# Reading an antibody interface with a DUF7668 domain-containing protein

This site on a gammaproteobacterial DUF7668 domain-containing protein poses a problem of mixed chemistry. Aromatic side chains on a helix offer a surface to bury, but acidic residues flank them, and lysines lie nearby in the N-terminal segment and in a loop. A binder has to cover the nonpolar surface without stripping water from charges it cannot pair.

Our binder is an antibody Fv. All structures and binding outcomes here are computational predictions, and none is an experimental measurement.

Target sequence: MKKPTIESSQEELIAFVRDWIDLCASGEAEYAFSFLDEPLDNSRSKWSLEDFEMVRFDHFGDNQLPVITSPLTVTGVLRNDIFEYDNGSGWGVEYDLPLNGVVSDFTLLFDFLKHGEDLRVILDDCHVM

Starting design: VH: QVQLVQSGAEVKKPGASVKVSCKASGYTFTIKILHWVRQAPGQRLEWMGWIITDSGSTKYSQKFQGRVTITRDTSASTAYMELSSLRSEDTAVYYCAGDDEKLGHPIPLAYWGQGTLVTVSS VL: DIQMTQSPSTLSASVGDRVTITCRASQSIYSELAWYQQKPGKAPKLLIYDASKLASGVPSRFSGSGSGTEFTLTISSLQPDDFATYYCQQEYLPIVTFGQGTKVEIK

Structure prediction before any mutation:
Amino acid sequence: MKKPTIESSQEELIAFVRDWIDLCASGEAEYAFSFLDEPLDNSRSKWSLEDFEMVRFDHFGDNQLPVITSPLTVTGVLRNDIFEYDNGSGWGVEYDLPLNGVVSDFTLLFDFLKHGEDLRVILDDCHVM
Amino acid sequence: QVQLVQSGAEVKKPGASVKVSCKASGYTFTIKILHWVRQAPGQRLEWMGWIITDSGSTKYSQKFQGRVTITRDTSASTAYMELSSLRSEDTAVYYCAGDDEKLGHPIPLAYWGQGTLVTVSS
Amino acid sequence: DIQMTQSPSTLSASVGDRVTITCRASQSIYSELAWYQQKPGKAPKLLIYDASKLASGVPSRFSGSGSGTEFTLTISSLQPDDFATYYCQQEYLPIVTFGQGTKVEIK
Repeated sequence: MKKPTIESSQEELIAFVRDWIDLCASGEAEYAFSFLDEPLDNSRSKWSLEDFEMVRFDHFGDNQLPVITSPLTVTGVLRNDIFEYDNGSGWGVEYDLPLNGVVSDFTLLFDFLKHGEDLRVILDDCHVM
Repeated sequence: QVQLVQSGAEVKKPGASVKVSCKASGYTFTIKILHWVRQAPGQRLEWMGWIITDSGSTKYSQKFQGRVTITRDTSASTAYMELSSLRSEDTAVYYCAGDDEKLGHPIPLAYWGQGTLVTVSS
Repeated sequence: DIQMTQSPSTLSASVGDRVTITCRASQSIYSELAWYQQKPGKAPKLLIYDASKLASGVPSRFSGSGSGTEFTLTISSLQPDDFATYYCQQEYLPIVTFGQGTKVEIK
């Protein structure tokens, strides 16, 4: 798996998010998080793996952390969308997060932001749609 | 410029342990994942494991699982590899190696330490 | 795990020769392959990443190509400094796998 660049296609950006979720589902979440960059907005810090787990745990009224399911194996319609920011700063990808074997209401938002000749990869949000 | 400087050569007896250090020197500690790779005399490169420098999370080659421990001290910009229960076949040069974030992923090893010879003999 | 097989194991060549080394993966790794050069008593040096991209400071006589399971490293005109052992490495899985190496010797 490789980090996208400013030359990556929109399809490659969506595929990165899919593969990132697949890493999380396969027990490689720490490796997946190694691809994330610090947000450029100095009012926010980078998401930790613990933050990511806590958001899912808090939303479910159960005493169990929901298990991330690979987008490659889940049945049903996984929604994803990509949009280019009007100011030319980069792209956003929204991707549904499969949980406990099924498509869930949780959606990830990834930002792919230009910074010099590099593309920064930021987990911006994880929320219920 | 990132440079990786390793601790000096060591001679050990079978059954002992060795701990090799790898210090990142230069302006910033930008390596996201640091790897350990060994090479016995005349043999191929053999990956031992890696550590994520931010979290301290490790992954080990199955061959070394249970004998190798990789750690780091972020305040000193230093990683360590400890190999226990040494045997004569563990005689090798041990390298640390790190990624360059500009290459787009942490697996290609852009920076290499000078190597540390560990000799295991009775 | 992904097995990496290089050929040939040893190659004899003269200065000025075009040299081609192959690497085969046991499953598709797309374009996620690196090449390293190692001289005796020295650490390996990254030459190529992402199958075809030259690392900083690597001479343009080195090139990489291939995708899927078959990859080549080419030296267009061998120089005295190029007599070394070359290793491929898959970048696809989070575990690291090297090929067994190809030694390029003076003829």

Numbering is sequential along each chain and follows no antibody scheme. Antibody residues are always marked heavy or light, and all others belong to the target. Each mutant is built on the best design so far, called the working design, and compared with it.

At the start, heavy I33, heavy W50, heavy P106 and light P94 surround target Y31. Salt bridges join heavy K32 to target D37, heavy D54 to K46, heavy K59 to E28 and light D50 to K2. Light E32 and light Y92 hydrogen-bond to the backbone of target M1.

## The helix face and its surroundings

The first mutant carries heavy S57K and heavy I107Y, and relative to the working design, predicted binding deteriorates sharply. Heavy S57 originally rests against target E30, while heavy I107 has no steady partner. A lysine beside a glutamate sounds attractive, but the mutant cannot be placed reliably on the target, so there is no evidence of a salt bridge. Both mutations add bulk, which makes crowding one possible cause.

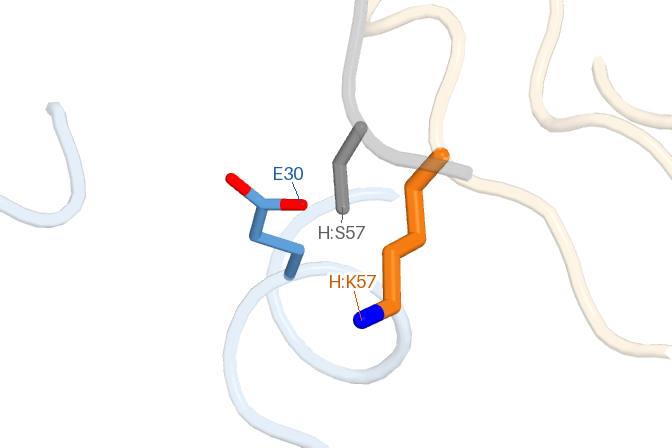
Heavy S57K is shown with target E30, with the old side chain in gray, the new one in orange and the target in blue. Dashes in these pictures mark polar contacts in a single prediction; a bond that most other predictions lack is treated as absent in the text.

Swapping in heavy S55D and light P94K is predicted to leave the antibody a far weaker binder. Before the change, heavy S55 grazes target E30, and light P94 lies against E28 and Y31. Afterward, no dependable binding geometry emerges. The aspartate may be repelled by E30, or the flexible, charged lysine may be a poor substitute for a compact ring beside Y31.

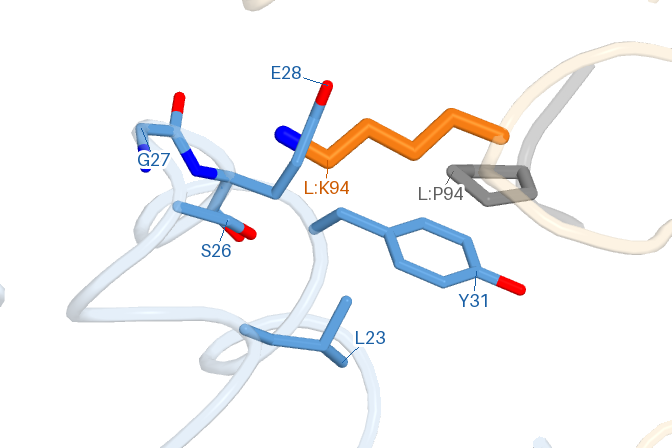
Light P94K is laid onto the working design's pose, near target E28 and Y31.

As a variant of the working design, heavy I52R with light P94L is a much weaker predicted binder. Heavy I52 normally fits against target E30 and S34, and light P94 against E28 and Y31. The new contacts are uncertain because the modelled complex is unreliable. Arginine may be too long for its space, and leucine, although nonpolar, gives up the backbone restraint that proline supplies.

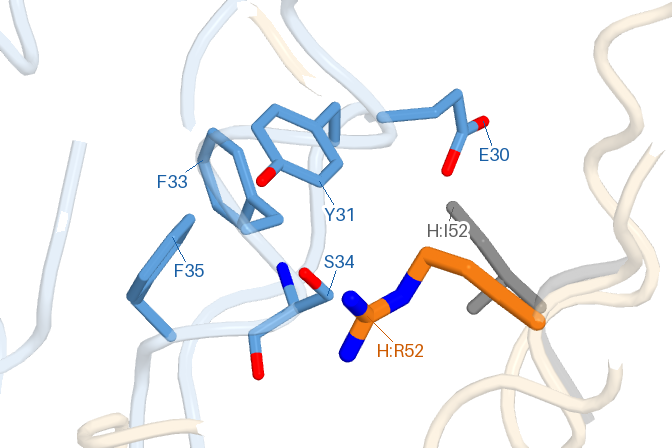
Heavy I52R is overlaid on the working design's pose, with target E30, Y31 and S34 among the residues drawn.

With heavy I33V, light E32L and light D50N, the antibody is expected to bind far less tightly. These positions originally supply packing against target Y31, a hydrogen bond to M1 and a salt bridge to K2, respectively. The mutant has no trustworthy pose, so we can reason only from chemistry. Valine offers less surface, leucine's side chain cannot hydrogen-bond, and asparagine has no charge. Any of these could matter.

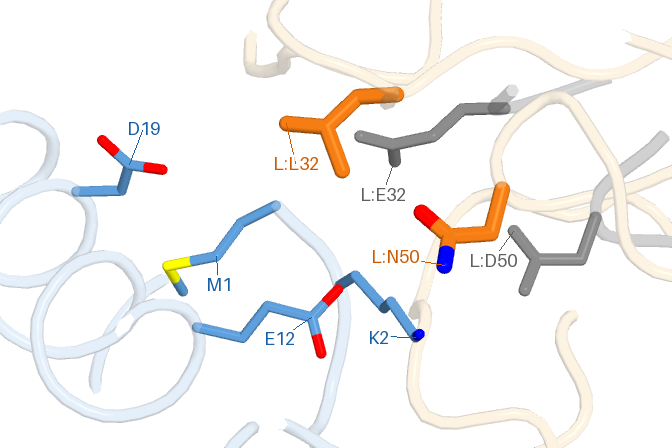
Light E32L and light D50N are shown with target M1, K2, E12 and D19.

Heavy G104A with light P94I greatly weakens predicted binding. Heavy G104 starts out brushing target K2 and K3, and light P94 sits on E28 and Y31, but where their replacements lie is unresolved. Lysine, leucine and isoleucine have now all fared badly at light 94, suggesting that proline's shape matters. Each comes with another mutation, however, and here the loss of glycine's flexibility could also be responsible. The starting design remains the working design.

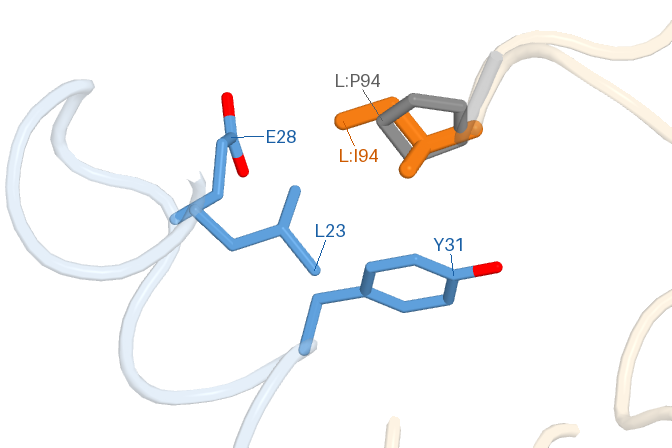
Light P94I is shown with target L23, E28 and Y31.

## The N-terminal segment

Next come heavy H105N and light S31D, and relative to the working design, predicted binding improves greatly. Heavy H105 lies against target F35, whereas the asparagine contacts K2. Light S31 only skims K2, whereas the aspartate forms a salt bridge with it. Giving this lysine a polar neighbor and an opposite charge is a plausible source of the gain, although the shares of the two mutations cannot be separated. Both enter the working design.

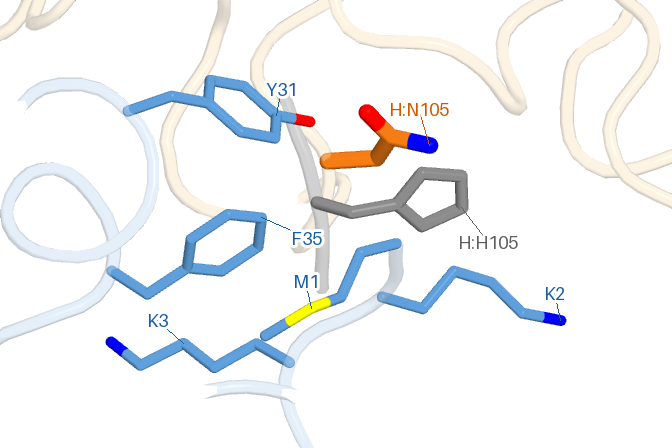
Heavy H105N is shown with target M1, K2, K3, Y31 and F35.

Swapping in heavy D54T, heavy N105S and light E32D is expected to leave a much weaker binder. Heavy 54 loses its salt bridge to target K46, and heavy 105 exchanges its packing against K2 for glancing contact with M1 and Y31. The shorter acid at light 32 gains a salt bridge to K2 but releases M1, and the backbone hydrogen bond from light Y92 to M1 disappears too. Another ion pair at K2 apparently cannot repay these losses.

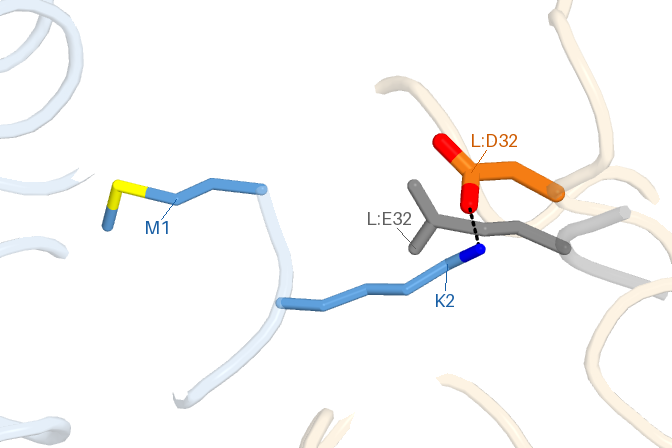
Light E32D is shown with target M1 and K2.

The variant bearing light D31I and light Y92F is a far weaker predicted binder than the working design, and its position on the target is uncertain. Isoleucine cannot keep the salt bridge between light D31 and target K2. Light Y92 bonds to M1 through its backbone, which phenylalanine could in principle also do. The lost charge is therefore the simpler explanation, though a role for the tyrosine hydroxyl is not excluded.

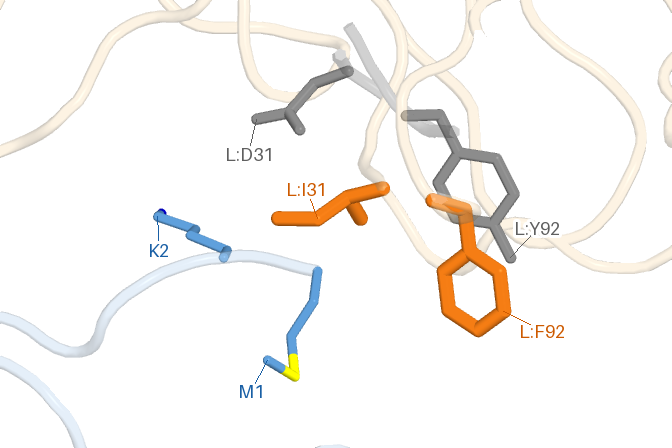
Light Y92F and light D31I are shown with target M1 and K2.

With heavy I52S and heavy N105R, the antibody is expected to bind much less tightly. In the working design, heavy I52 covers target E30 and S34 while heavy N105 meets K2. The mutant yields no credible arrangement for comparison. Serine probably leaves less surface against the helix, and arginine would bring positive charge toward target K2 and K3.

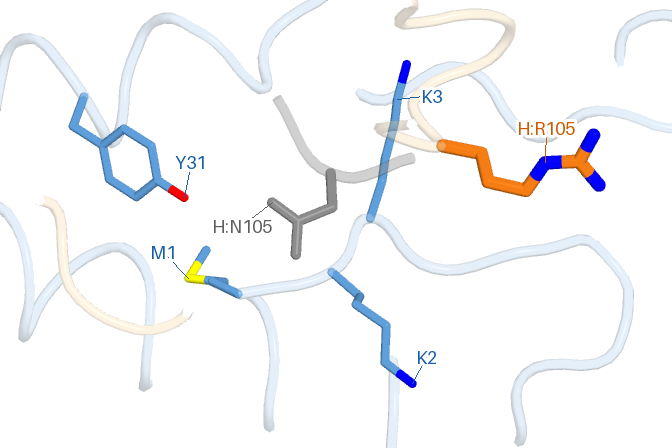
Heavy N105R is superimposed on the working design's pose, with target M1, K2, K3 and Y31.

Combining heavy N105G, light D31Y and light D50A strongly weakens predicted binding. All three original residues contact target K2. Afterward, the glycine only grazes K3 and F35, the tyrosine leans on K2 without a salt bridge, and the alanine hardly reaches it. New salt bridges appear from heavy E101 to K3 and from light E91 to K2, yet they do not rescue the mutant. This suggests that the fit around a lysine matters along with its charge pairing.

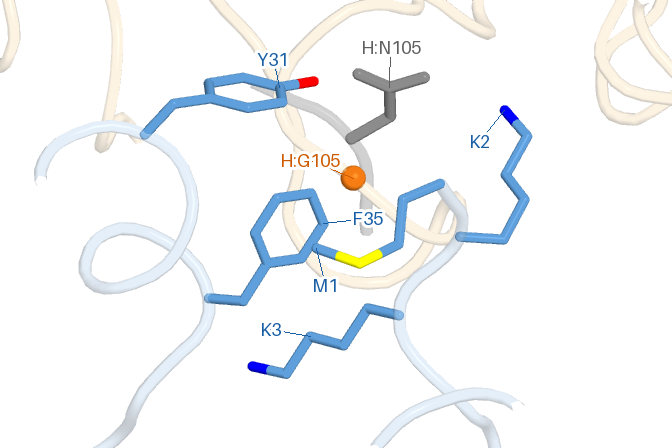
Heavy N105G is shown with target M1, K2, K3, Y31 and F35.

## The charged edges of the site

For heavy D54E with heavy S55T, predicted binding improves relative to the working design. The glutamate keeps the salt bridge to target K46, although it also approaches the like charge of E38. The threonine touches E30 as lightly as the serine does. A longer acid may reach K46 with better geometry, but the contacts alone do not explain the gain. Both mutations are carried forward.

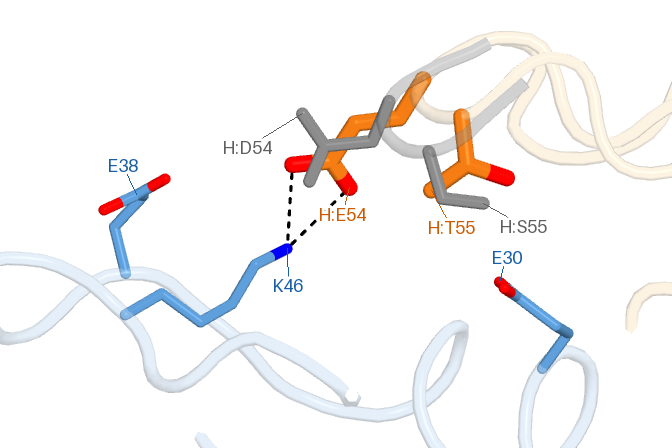
Heavy D54E and heavy S55T are shown with target E30, E38 and K46.

Swapping in heavy S57T and light D50E is predicted to leave a far weaker binder. Heavy S57 sits against target E30 and light D50 against K2, and neither replacement can be located with confidence. Each mutation adds just one carbon, so one or both positions may have little spare room. The same aspartate-to-glutamate exchange accompanies a gain at heavy 54, a reminder that a conservative mutation must be judged in its own surroundings.

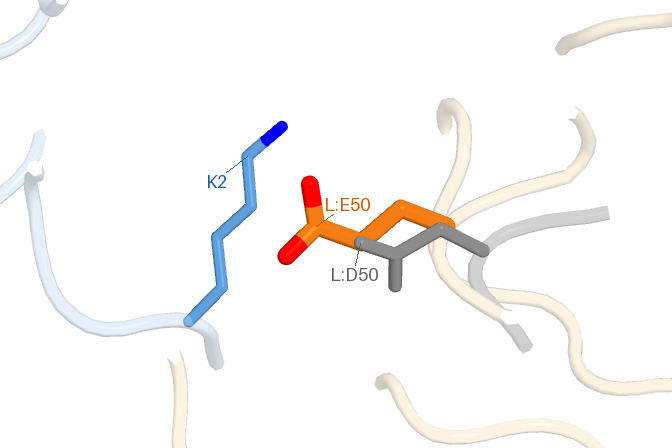
Light D50E is shown with target K2.

## The end of the helix and the loops facing it

As a variant of the working design, the mutant with heavy K32R, heavy P106L and light E91T is a stronger predicted binder. By this stage, heavy K32 has lost its initial bonds and merely lies near the like charge of target K3. Arginine stays near K3, but it hydrogen-bonds to the backbone of S34, F35 and L36 and forms a salt bridge with D37. Its broad guanidinium group is well suited to the carbonyls exposed where a helix ends.

Meanwhile, heavy 106 shifts from target Y31 and F35 to S34 and F35, and light 91 remains marginal at M1. Around K2, heavy N105 regains its packing and light D50 its salt bridge, though light E32 loses contact and the positive light K53 draws close. Heavy E101 no longer sits near the like charge of D37. The arginine offers an appealing explanation, but its effect is not isolated. All three mutations join the working design.

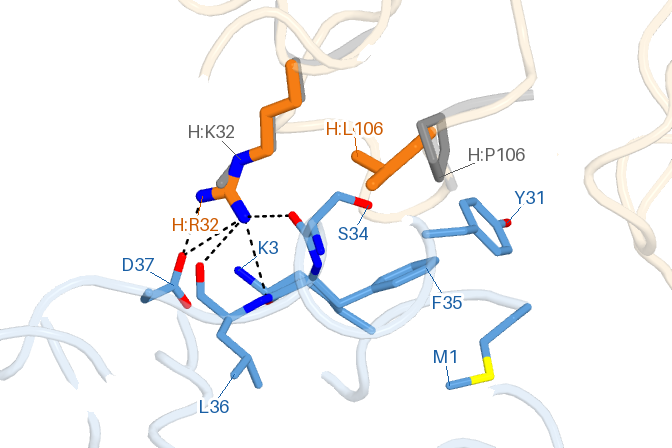
Heavy K32R and heavy P106L are shown with target residues including Y31, S34, F35, L36 and D37.

With heavy R32K, light D31T and light Y92K, the antibody is expected to bind far less tightly. Lysine at heavy 32 keeps the bonds to target S34 and D37 but loses those to F35 and L36. Light T31 gives up the salt bridge to K2, and heavy N105 leaves K2 for the backbone of M1. Heavy E101 pairs with K3 but again approaches D37. Light K92 preserves the backbone bond to M1, so the losses at the helix end and at K2 are the likelier causes.

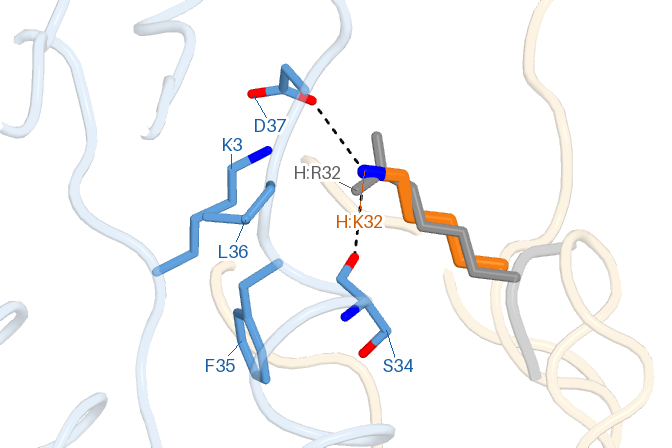
Heavy R32K is shown with target K3, S34, F35, L36 and D37.

Heavy T53P with heavy P108V weakens predicted binding. Neither position has a steady target contact before or after, so the effect is presumably indirect, with proline added to one loop and removed from another. Heavy N105 loses target K2, heavy I107 loses a contact it has by now acquired with Y31, and heavy E101 moves near D37. In return, heavy L106 meets Y31, light E32 meets K2 and light K53 withdraws from K2, apparently without making up the difference.

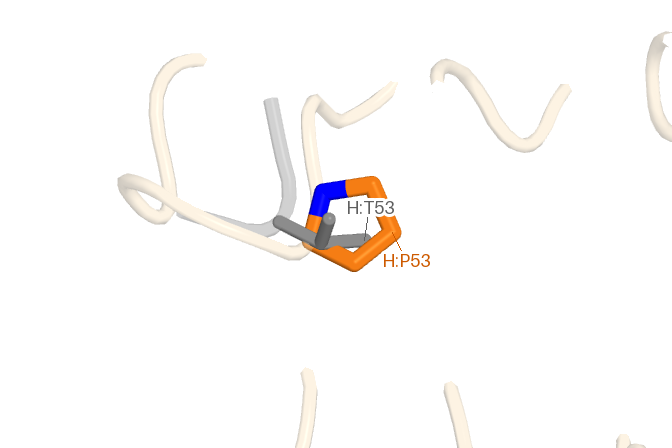
Heavy T53P is shown with no target residue close enough to be drawn.

## The interface as a whole

The best design overall carries heavy K32R, D54E, S55T, H105N and P106L, together with light S31D and E91T. It is predicted to bind far better than the starting design, and its interface is modelled with confidence.

Final design: VH: QVQLVQSGAEVKKPGASVKVSCKASGYTFTIRILHWVRQAPGQRLEWMGWIITETGSTKYSQKFQGRVTITRDTSASTAYMELSSLRSEDTAVYYCAGDDEKLGNLIPLAYWGQGTLVTVSS VL: DIQMTQSPSTLSASVGDRVTITCRASQSIYDELAWYQQKPGKAPKLLIYDASKLASGVPSRFSGSGSGTEFTLTISSLQPDDFATYYCQQTYLPIVTFGQGTKVEIK

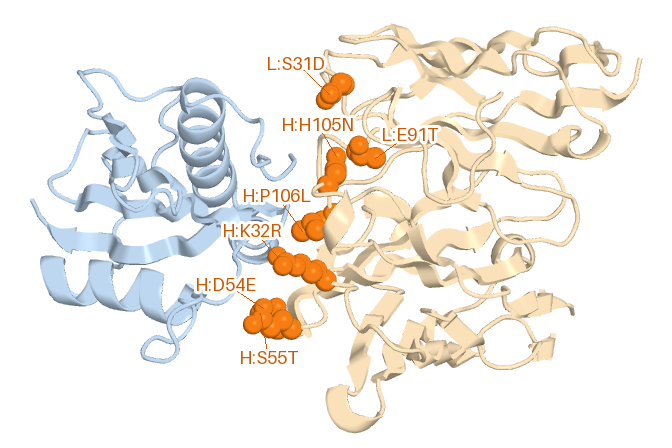
The final complex is shown with the target in pale blue, the antibody in pale orange and the side chains that differ from the start as orange spheres.

Because every mutant combines mutations, preferences at single positions remain inferences. Along the target helix, the predictions favor close, largely nonpolar packing: heavy I33, heavy W50, heavy I107 and light P94 around Y31, heavy I52 against E30 and S34, and heavy L106 against S34 and F35. They also favor keeping the small heavy S57 beside E30.

Around that core, they favor carefully placed polar groups. Target K2 is met by aspartates at light 31 and light 50 and an asparagine at heavy 105. The target's N-terminal backbone bonds to light E32 and to the backbones of light Y92 and heavy G104. Arginine at heavy 32 suits the helix end and D37, an acid at heavy 54 pairs with K46, and lysine at heavy 59 pairs with E28.

The predictions argue against replacing light P94 or heavy I52, enlarging heavy S57, removing or resizing the light-chain acids that face M1 and K2, and putting positive charge at heavy 105. They also favor caution with loop residues that never touch the target, since these may position the ones that do.